Substitutions in a minibinder against a bacterial YbjN domain-containing protein

The surface that the binder covered on this bacterial YbjN domain-containing protein was made mostly of beta strands. It presented a tryptophan and a leucine among many charged and polar side chains, and the 79-residue minibinder met it with four strands and a loop. All structures and changes in binding described here were predicted by computer, and none was measured in an experiment.

Target sequence: MDENEVVPLSRSLLDAWLVKHEFRSQQSSDNRCLLSFSYSENTDCELEYSIVVTEGEDAQLSVRGWSDKKFRSADRPSLLEVINEYHDGYRWPLIRIREQGRRINLDTSLDVDLSAGVSFALFDDLLTGFLDNTYSFWIFMSKKDV

Starting binder, the initial running best: VEIEDQYAYEVLEVDGERRFYYLRLRIERVDGRRHYRARVTILDDATGSLVFQRSEEFDGDRDFTQEELLALMRAIVAQ

Here is the predicted structure of the unmutated complex.
Amino acid sequence: MDENEVVPLSRSLLDAWLVKHEFRSQQSSDNRCLLSFSYSENTDCELEYSIVVTEGEDAQLSVRGWSDKKFRSADRPSLLEVINEYHDGYRWPLIRIREQGRRINLDTSLDVDLSAGVSFALFDDLLTGFLDNTYSFWIFMSKKDV
Amino acid sequence: VEIEDQYAYEVLEVDGERRFYYLRLRIERVDGRRHYRARVTILDDATGSLVFQRSEEFDGDRDFTQEELLALMRAIVAQ
């Protein structure tokens, strides 16, 4: 495949990316795959990702990452400060608080409009960069007293 | 010690919103006994945004069919 050729976003790009990196994934639908990474001492957590490829006129890549860490709703002010600190130093990923009753989860996200097409080289850079930056965020989090 | 992971997935509509439900059932076998660790994750179907995550642990000695995994997943969510 020509990695620099601009092509329509497709599930085939995702499949090629998974093969290139030898990732084991769970296919959950025509347009989603899930990645799971075992506990790492560097992050002190497990990481999971959802990759959604939407084809067609509204072609879009939507990626989310999260850990198995849980926080309490009482930690919200401290979490907001830590998230803002991270954003001051890093351009991406976007980090958001997700509340569930008295518990908080954090997720990282990337949403990219690719209706004009994408090369495999760019697709690879976006996804690999997101995985690396999410990993780095959780290393940063592992050093915070929250 | 033997560890096996089993998975179940489904898309459900809740309150007019499509959500992706995902179960990982981790089965740990020691001396003929089984310990189960179930983790349920709910995502917004369109974006993958995390909506809900819950873990449960229990002992048992049964095998799960795909239908039973889906039922377990729904039972954990309903708690």
């Amino acid at each position: 495949m020509d990695e620099n050729e601009v092509v329509p976003l497709s599930r085939s790009l995702l499949d090629a990316w998974l093969v290139k990196h030898e990732f084991r994934s769970q296919q959950s639908s025509d347009n989603r795959c899930l990645l799971s990474f075992s506990y790492s001492e560097n992050t002190d957590c497990e990481l999971e990702y959802s990759i959604v490829v939407t084809e067609g006129e509204d072609a879009q890549l939507s990626v989310r990452g999260w850990s198995d860490k849980k926080f309490r709703s009482a930690d919200r002010p401290s979490l907001l400060e830590v998230i803002n600190e991270y954003h001051d130093g890093y351009r991406w990923p976007l980090i958001r608080i997700r509340e569930q009753g008295r518990r908080i989860n954090l997720d990282t996200s990337l949403d990219v409009d690719l209706s004009a097409g994408v090369s495999f080289a760019l697709f690879d850079d976006l996804l690999t960069g997101f995985l690396d930056n999410t990993y780095s965020f959780w290393i940063f989090m592992s050093k915070k007293d929250v | 010690v033997e560890i096996e992971d089993q998975y179940a997935y489904e898309v459900l509509e809740v309150d007019g919103e499509r959500r992706f439900y995902y179960l990982r059932l981790r089965i740990e076998r020691v001396d003929g006994r089984r310990h189960y660790r179930a983790r349920v994750t709910i995502l917004d179907d369109a974006t993958g945004s995390l909506v809900f995550q819950r873990s449960e642990e229990f002992d048992g000695d049964r095998d799960f069919t795909q239908e039973e995994l889906l039922a377990l997943m729904r039972a954990i969510v309903a708690q």

The first mutant changed binder Leu43 to Val and Gln53 to Tyr. Leu43, on strand 3, had rested against target Trp66, while Gln53, on strand 4, had hydrogen bonded to target Lys70 and made a backbone hydrogen bond with Gln100. The pair ranked lower than the start. No reliable binding pose emerged, so contacts could not explain the loss.

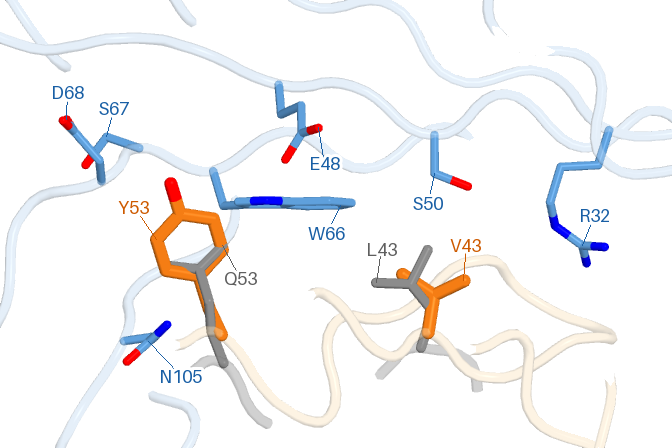
Gln53 to Tyr and Leu43 to Val near target Trp66, Ser67 and Asp68, with old side chains gray, new ones orange and target residues blue. Here and below, any dashes link polar atoms that lie close in one sampled model; a bond that most other predictions lack is treated as absent in the text.

The next mutant combined Tyr9 to Phe, Phe20 to Tyr, Leu43 to Ala and Gln53 to Gly. Tyr9, on strand 1, had touched target Ser28, and Phe20, on strand 2, had covered target Ser28, Arg32 and Leu34. This set was computed to be strongly unfavorable, and its placement was uncertain. Trimming Leu43 and Gln53 may have removed useful contacts, but neither change was isolated.

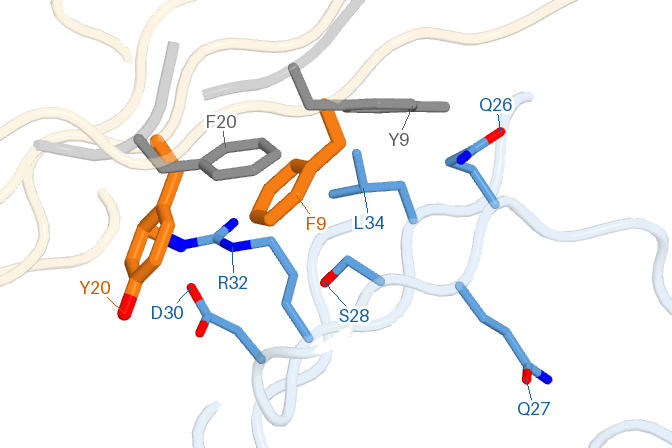
Tyr9 to Phe and Phe20 to Tyr beside target Ser28, Arg32 and Leu34.

Ser49 to Trp replaced a binder loop residue that had hydrogen bonded to target Arg64 and Arg98. The mutant ranked about level with the start and was not kept. The indole lay against target Arg64, Arg96, Arg98, Asp107 and Ser109. Binder Thr47 gained a backbone hydrogen bond with target Arg64, while binder Gln53 lost its bond with target Gln100. The gains and losses may have canceled.

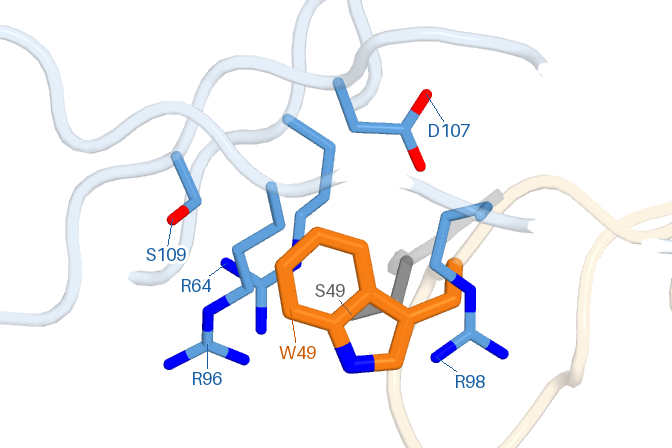
Ser49 to Trp among target Arg64, Arg96, Arg98 and Asp107.

In the same loop, Leu50 to Pro altered a residue that had touched target Trp66 and Asn105 and made a backbone hydrogen bond with Asp107. It came out ahead in the prediction and became the running best. Proline sat against target Trp66, Arg98 and Asp107, with a backbone hydrogen bond to Arg98, which no longer bonded to binder Ser49. Because proline restricts the backbone, it plausibly held the loop in a shape suited to this surface.

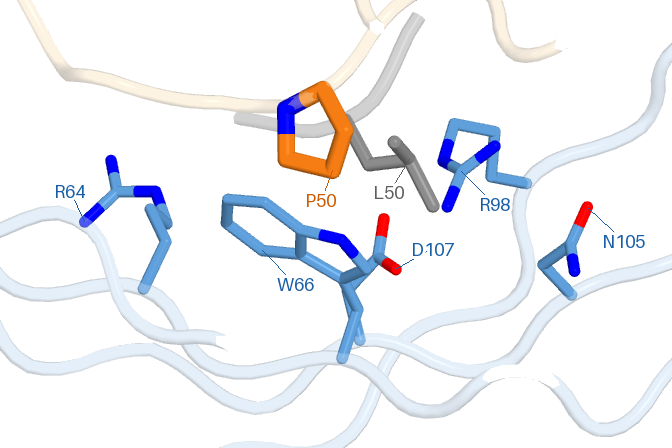
Leu50 to Pro with target Trp66, Arg98, Asn105 and Asp107.

Thr41 to Leu was paired with Phe52 to Asn. Thr41, on strand 3, had contacted target Trp66, and Phe52, on strand 4, had leaned on target Gln100. The mutant ranked lower than the running best. Asn52 still met Gln100, but Leu41 left Trp66 and only grazed target Leu34 and Glu48. Binder Arg24 and Arg26 lost their salt bridges to target Glu46, and binder Phe20 left target Leu34. The larger leucine may have fitted poorly, though Asn52 could also have contributed.

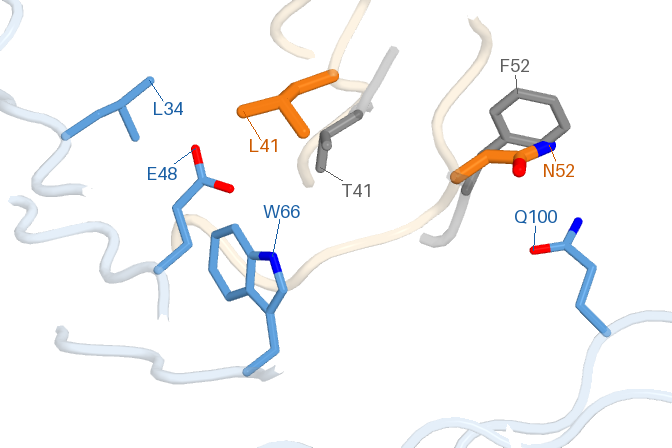
Thr41 to Leu and Phe52 to Asn with target Leu34, Glu48, Trp66 and Gln100.

Another mutant carried Arg24 to Gln, Leu43 to Lys, Pro50 to Asp and Phe52 to Tyr. Binder Arg24 had paired with target Glu46, Leu43 and Pro50 had both touched target Trp66, and Phe52 had met target Gln100. It came out far behind in the prediction, without a dependable pose. Replacing nonpolar neighbors of Trp66 with charges was one possible cause, and removing the salt bridge was another.

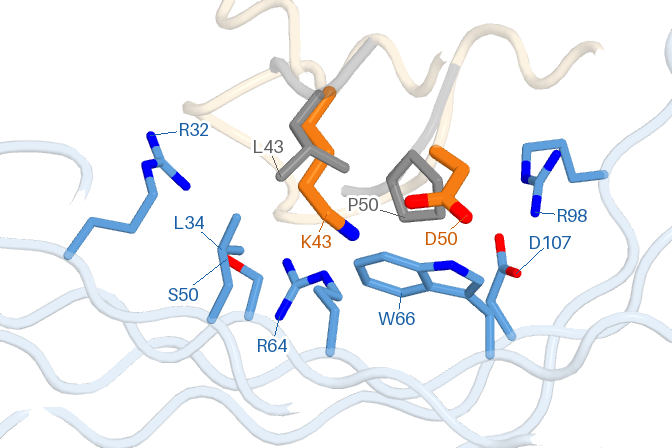
Leu43 to Lys and Pro50 to Asp, laid onto the earlier design's pose, near target Trp66, Arg98 and Asp107.

Tyr7 to Val, Arg39 to His, Leu43 to Asp and Pro50 to Gly were made together. Tyr7, on strand 1, had lain on target Gln26, Arg39, on strand 3, had formed salt bridges with target Glu46 and Glu48, and the other two had bordered Trp66. The result ranked far lower. The binder could not be placed with confidence, leaving weaker charge pairing, lost packing and a looser loop as conjectures.

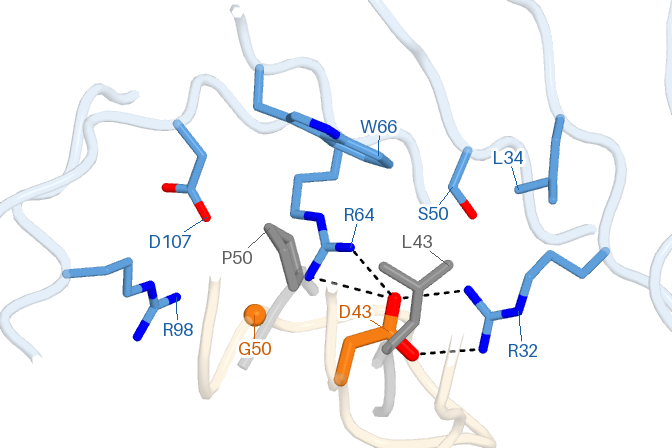
Pro50 to Gly and Leu43 to Asp near target Leu34, Trp66 and Arg98.

The next set was Tyr7 to Asn, Arg24 to Tyr, Val51 to Tyr and Phe52 to Arg. Tyr7, Arg24 and Phe52 had engaged target Gln26, Glu46 and Gln100, respectively, while Val51 had only brushed target Arg98 and Gln100. It was computed to be highly unfavorable. Asn7 scarcely reached target Gln26, which binder Tyr24 now touched, and binder Tyr51 and Arg52 both met target Gln100. Neither binder position 24 nor Arg26 still paired with target Glu46, a loss that may have outweighed the new contacts.

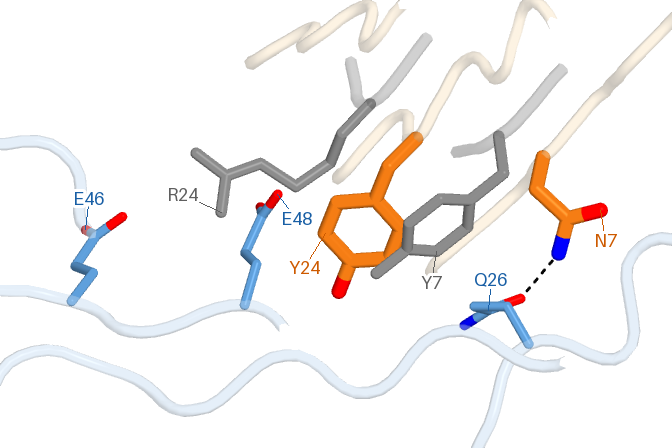
Tyr7 to Asn and Arg24 to Tyr with target Gln26, Glu46 and Glu48.

Asp45 to Glu lengthened a loop residue that had held target Arg32 through a salt bridge and a backbone hydrogen bond. This mutant came out behind in the prediction. The backbone bond survived but the salt bridge did not. Since the charge was unchanged, the extra methylene probably carried the carboxylate out of position.

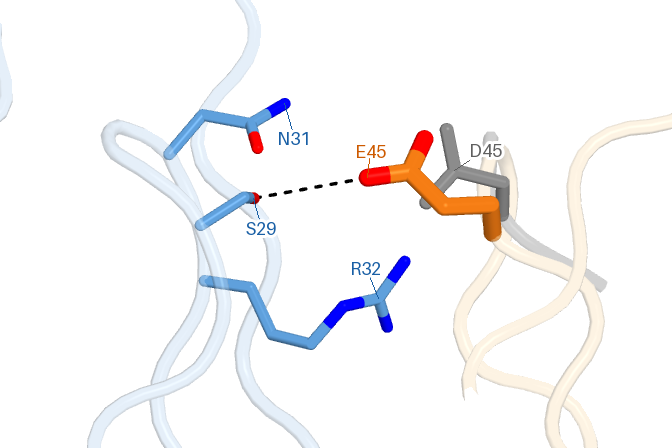
Asp45 to Glu beside target Ser29, Asn31 and Arg32.

Tyr9 to Trp was combined with Ser49 to Trp. In the running best, Tyr9 had touched target Ser28 and Ser49 had hydrogen bonded to target Arg64. The pair ranked higher, and both were carried forward. Trp9 stayed on Ser28, while Trp49 spread across target Arg64, Leu94, Arg96, Asp107, Thr108 and Ser109. Among other shifts, binder Arg39 gained a salt bridge to target Asp68, and binder Thr47 a backbone hydrogen bond with target Arg64. Indole rings stack well on arginines, but Trp49 alone had made little difference earlier, so the gain may have come from Trp9 or from having Trp49 beside Pro50.

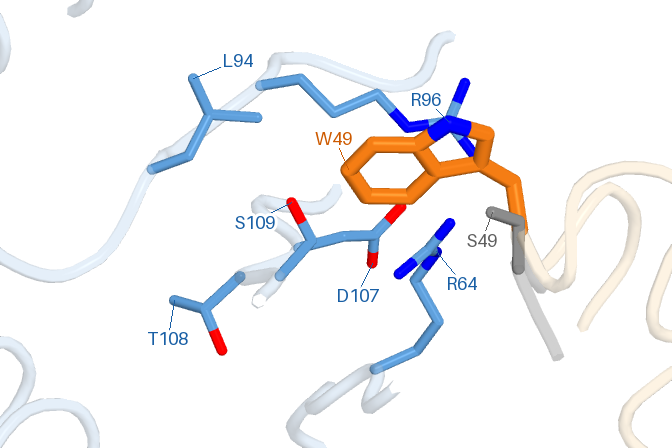
Ser49 to Trp with target Arg64, Leu94, Arg96 and Ser109.

Tyr7 to Leu and Pro50 to Gln followed. Tyr7 had rested on target Gln26, and Pro50 had met target Trp66, Arg98 and Asp107, by now with backbone hydrogen bonds to Arg96 and Arg98. The prediction put this mutant far behind. Leu7 kept the Gln26 contact, whereas Gln50 hydrogen bonded to target Arg98 and Asp107 but left Trp66. New polar contacts apparently did not make up for the proline, the tyrosine ring, or both.

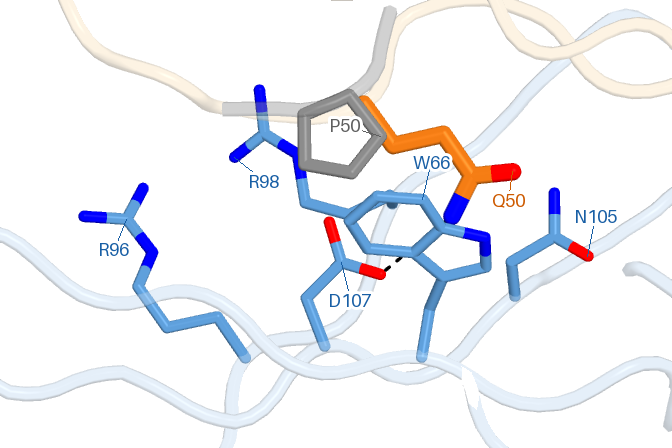
Pro50 to Gln among target Trp66, Arg98, Asn105 and Asp107.

Phe20 to Leu came with Arg37 to Tyr, Arg54 to Glu and Glu56 to Leu. Of the old residues, only Phe20 had made steady contact, with target Ser28, Arg32 and Leu34. The set was computed to be favorable and became the running best. Leu20 covered the same patch, Glu54 skimmed target Gln100, and Tyr37 and Leu56 had no consistent partner. Binder Tyr7 and Tyr22 both gained contact with target Ser36. A smaller residue at position 20 may have let these strands settle, but no single substitution could be credited.

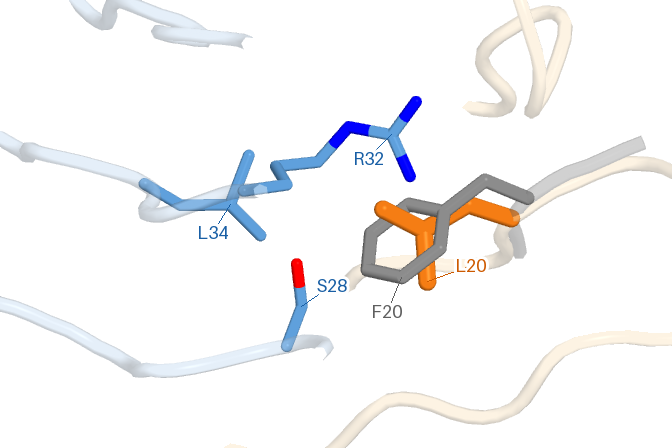
Phe20 to Leu against target Ser28, Arg32 and Leu34.

Val30 to Asp and Tyr36 to Phe changed residues on binder strands 2 and 3 that had no lasting contact with the target. The ranking was essentially unchanged, and the running best stayed. The new side chains also found no steady partner, which probably explained the indifference.

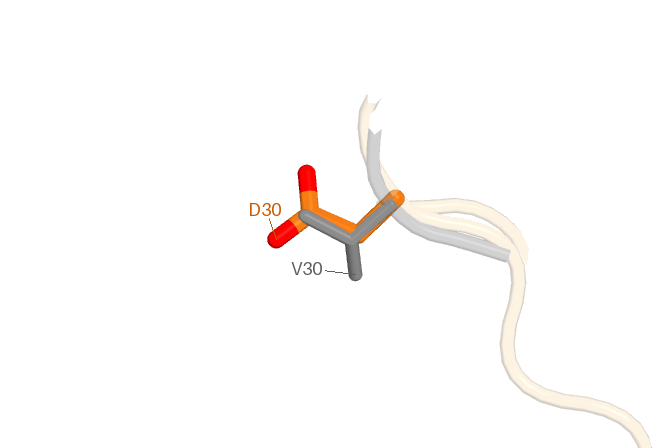
Val30 to Asp, with no target residue close enough to be drawn.

Tyr7 to Leu, Glu10 to Leu, Pro50 to Ile and Gln53 to Glu formed the next mutant. Tyr7 had touched target Gln26 and Ser36, Glu10 nothing steadily, Pro50 the patch around target Trp66, and Gln53 target Gln100. It ranked much lower. Glu53 formed salt bridges with target Lys70 and Arg98, but Ile50 lacked the backbone hydrogen bonds seen with proline, Leu7 missed target Ser36, and binder Arg39 lost target Asp68. The added charge pairs seemed unable to offset these losses.

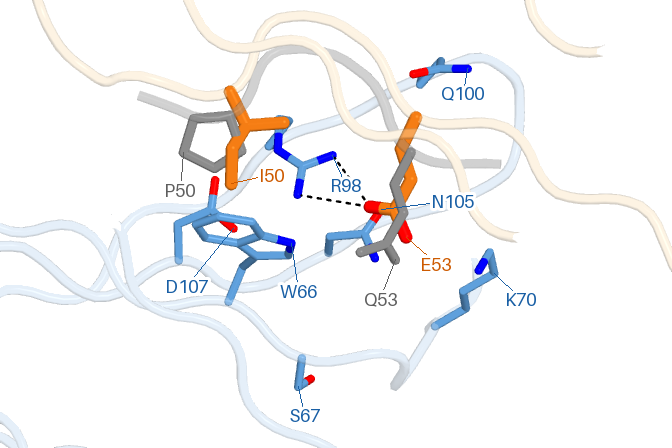
Gln53 to Glu and Pro50 to Ile near target Trp66, Lys70 and Arg98.

Trp9 to Glu and Gln53 to Glu were then joined by two reversions, Trp49 to Ser and Pro50 to Leu. Trp9 had lain along target Gln26, Gln27 and Ser28, Gln53 had bonded to target Gln100, and the loop pair had covered a patch including target Arg64, Trp66 and Arg96. The combination was computed to be very unfavorable. Glu9 hardly reached the target, and Ser49 and Leu50 no longer met Arg96, although Glu53 paired with target Lys70. Reduced packing in both regions was a likely cause.

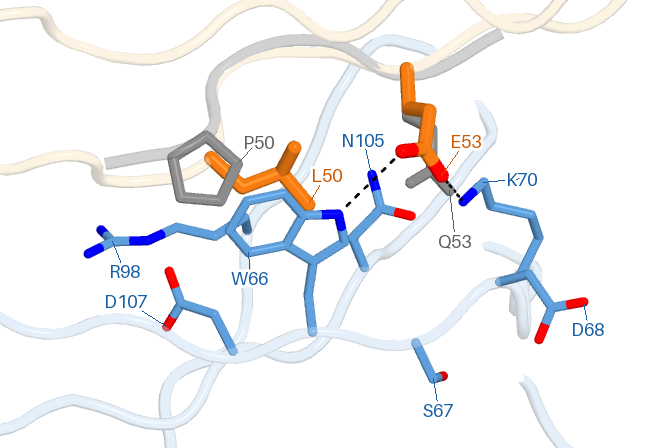
Gln53 to Glu and Pro50 to Leu with target Trp66, Lys70 and Asn105.

Val11 to Thr, Leu23 to Met, Ile42 to Val and Phe52 to Thr all fell on binder strands. Only Phe52 had a regular partner, target Gln100. This mutant came out ahead in the prediction, and all four substitutions were kept. Thr52 still touched Gln100, while target Arg24 gained a backbone hydrogen bond with binder Asp5 and a contact with binder Tyr7. Threonine and valine suit beta strands and might have adjusted the sheet, but contacts at the substituted positions did not explain the gain.

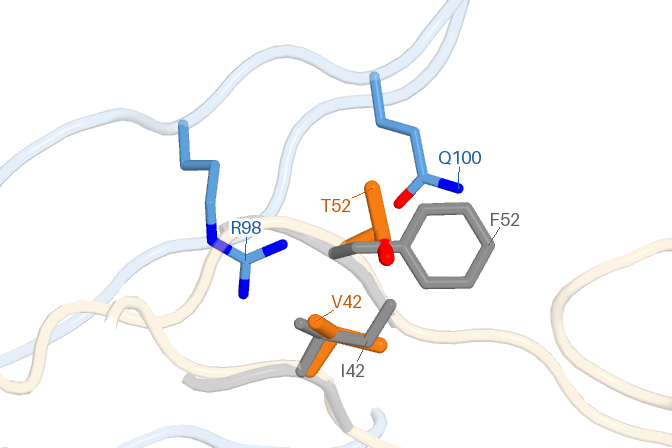
Phe52 to Thr and Ile42 to Val with target Arg98 and Gln100.

Leu20 to Glu placed a charge where leucine had covered target Ser28, Arg32 and Leu34. It ranked far lower than the running best. Glutamate hydrogen bonded to Ser28 and formed a salt bridge with Arg32, but gave up Leu34. Hydrogen bonds from binder Asp5 to target Arg24 and from binder Gln53 to target Lys70 also disappeared. As both phenylalanine and leucine had served here, the site probably preferred nonpolar cover to a carboxylate that was costly to strip of water.

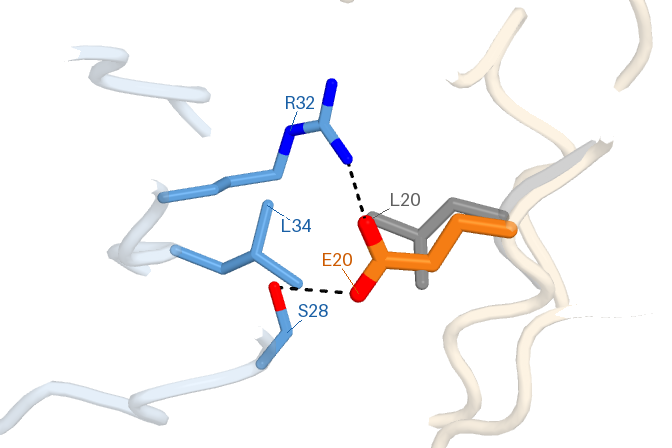
Leu20 to Glu beside target Ser28, Arg32 and Leu34.

Gln53 to Tyr, this time alone, replaced the residue hydrogen bonded to target Lys70 and Gln100. The substitution was computed to be strongly unfavorable. The ring lay against target Trp66, Asp68 and Lys70 and the backbone bond with Gln100 remained, but the hydrogen bond to Lys70 was gone. Binder Arg39 lost target Asp68, and binder Asp5 and Tyr7 lost target Arg24. The bulky ring may have crowded Asp68 and shifted the binder.

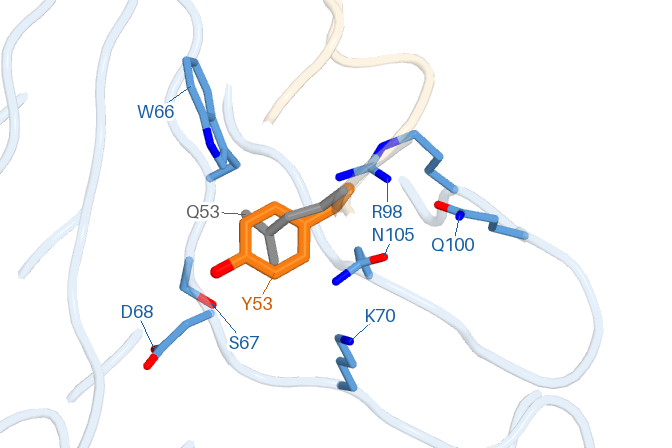
Gln53 to Tyr among target Trp66, Asp68, Lys70 and Gln100.

The overall best was the design that gained Thr11, Met23, Val42 and Thr52, having inherited Trp9, Leu20, Tyr37, Trp49, Pro50, Glu54 and Leu56. It ranked far higher than the start, and its interface was predicted with confidence.

Final binder: VEIEDQYAWETLEVDGERRLYYMRLRIERVDGRRHYYARVTVLDDATGWPVTQESLEFDGDRDFTQEELLALMRAIVAQ

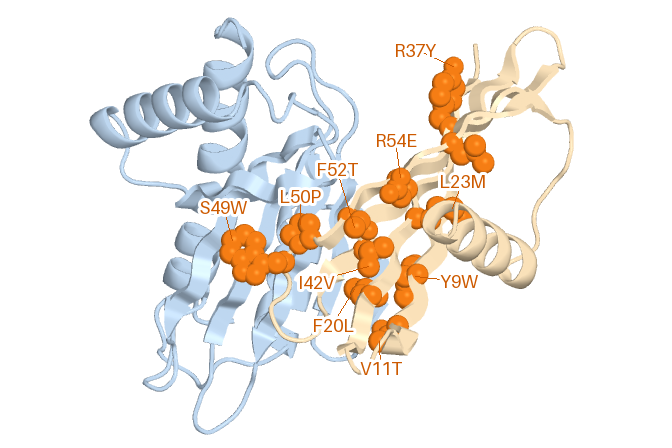
The whole final complex, with the target pale blue, the binder pale orange and side chains that differ from the start as orange spheres.

Taken together, the predictions favored a binder that surrounded target Trp66 with compact, uncharged side chains: Thr41, Leu43 and Pro50. Proline had the clearest support, since it helped on its own, and every mutant that removed it fell far behind, though always with other changes. The favored design also placed nonpolar Leu20 on target Leu34, aromatic Tyr7, Trp9 and Tyr22 around target Gln26, and Trp49 against target Arg64 and Arg96, although neither tryptophan was shown to help alone.

Among polar contacts, the predictions favored keeping binder Arg24, Arg26 and Arg39 opposite the acidic patch of target Glu46, Glu48 and Asp68, the short Asp45 at target Arg32, and Gln53 at target Lys70 and Gln100. They disfavored glutamate at binder positions 20 and 45, tyrosine at 53, and every combination that replaced Leu43 or Tyr7. A new salt bridge was not enough to improve predicted binding when established packing was lost along with it.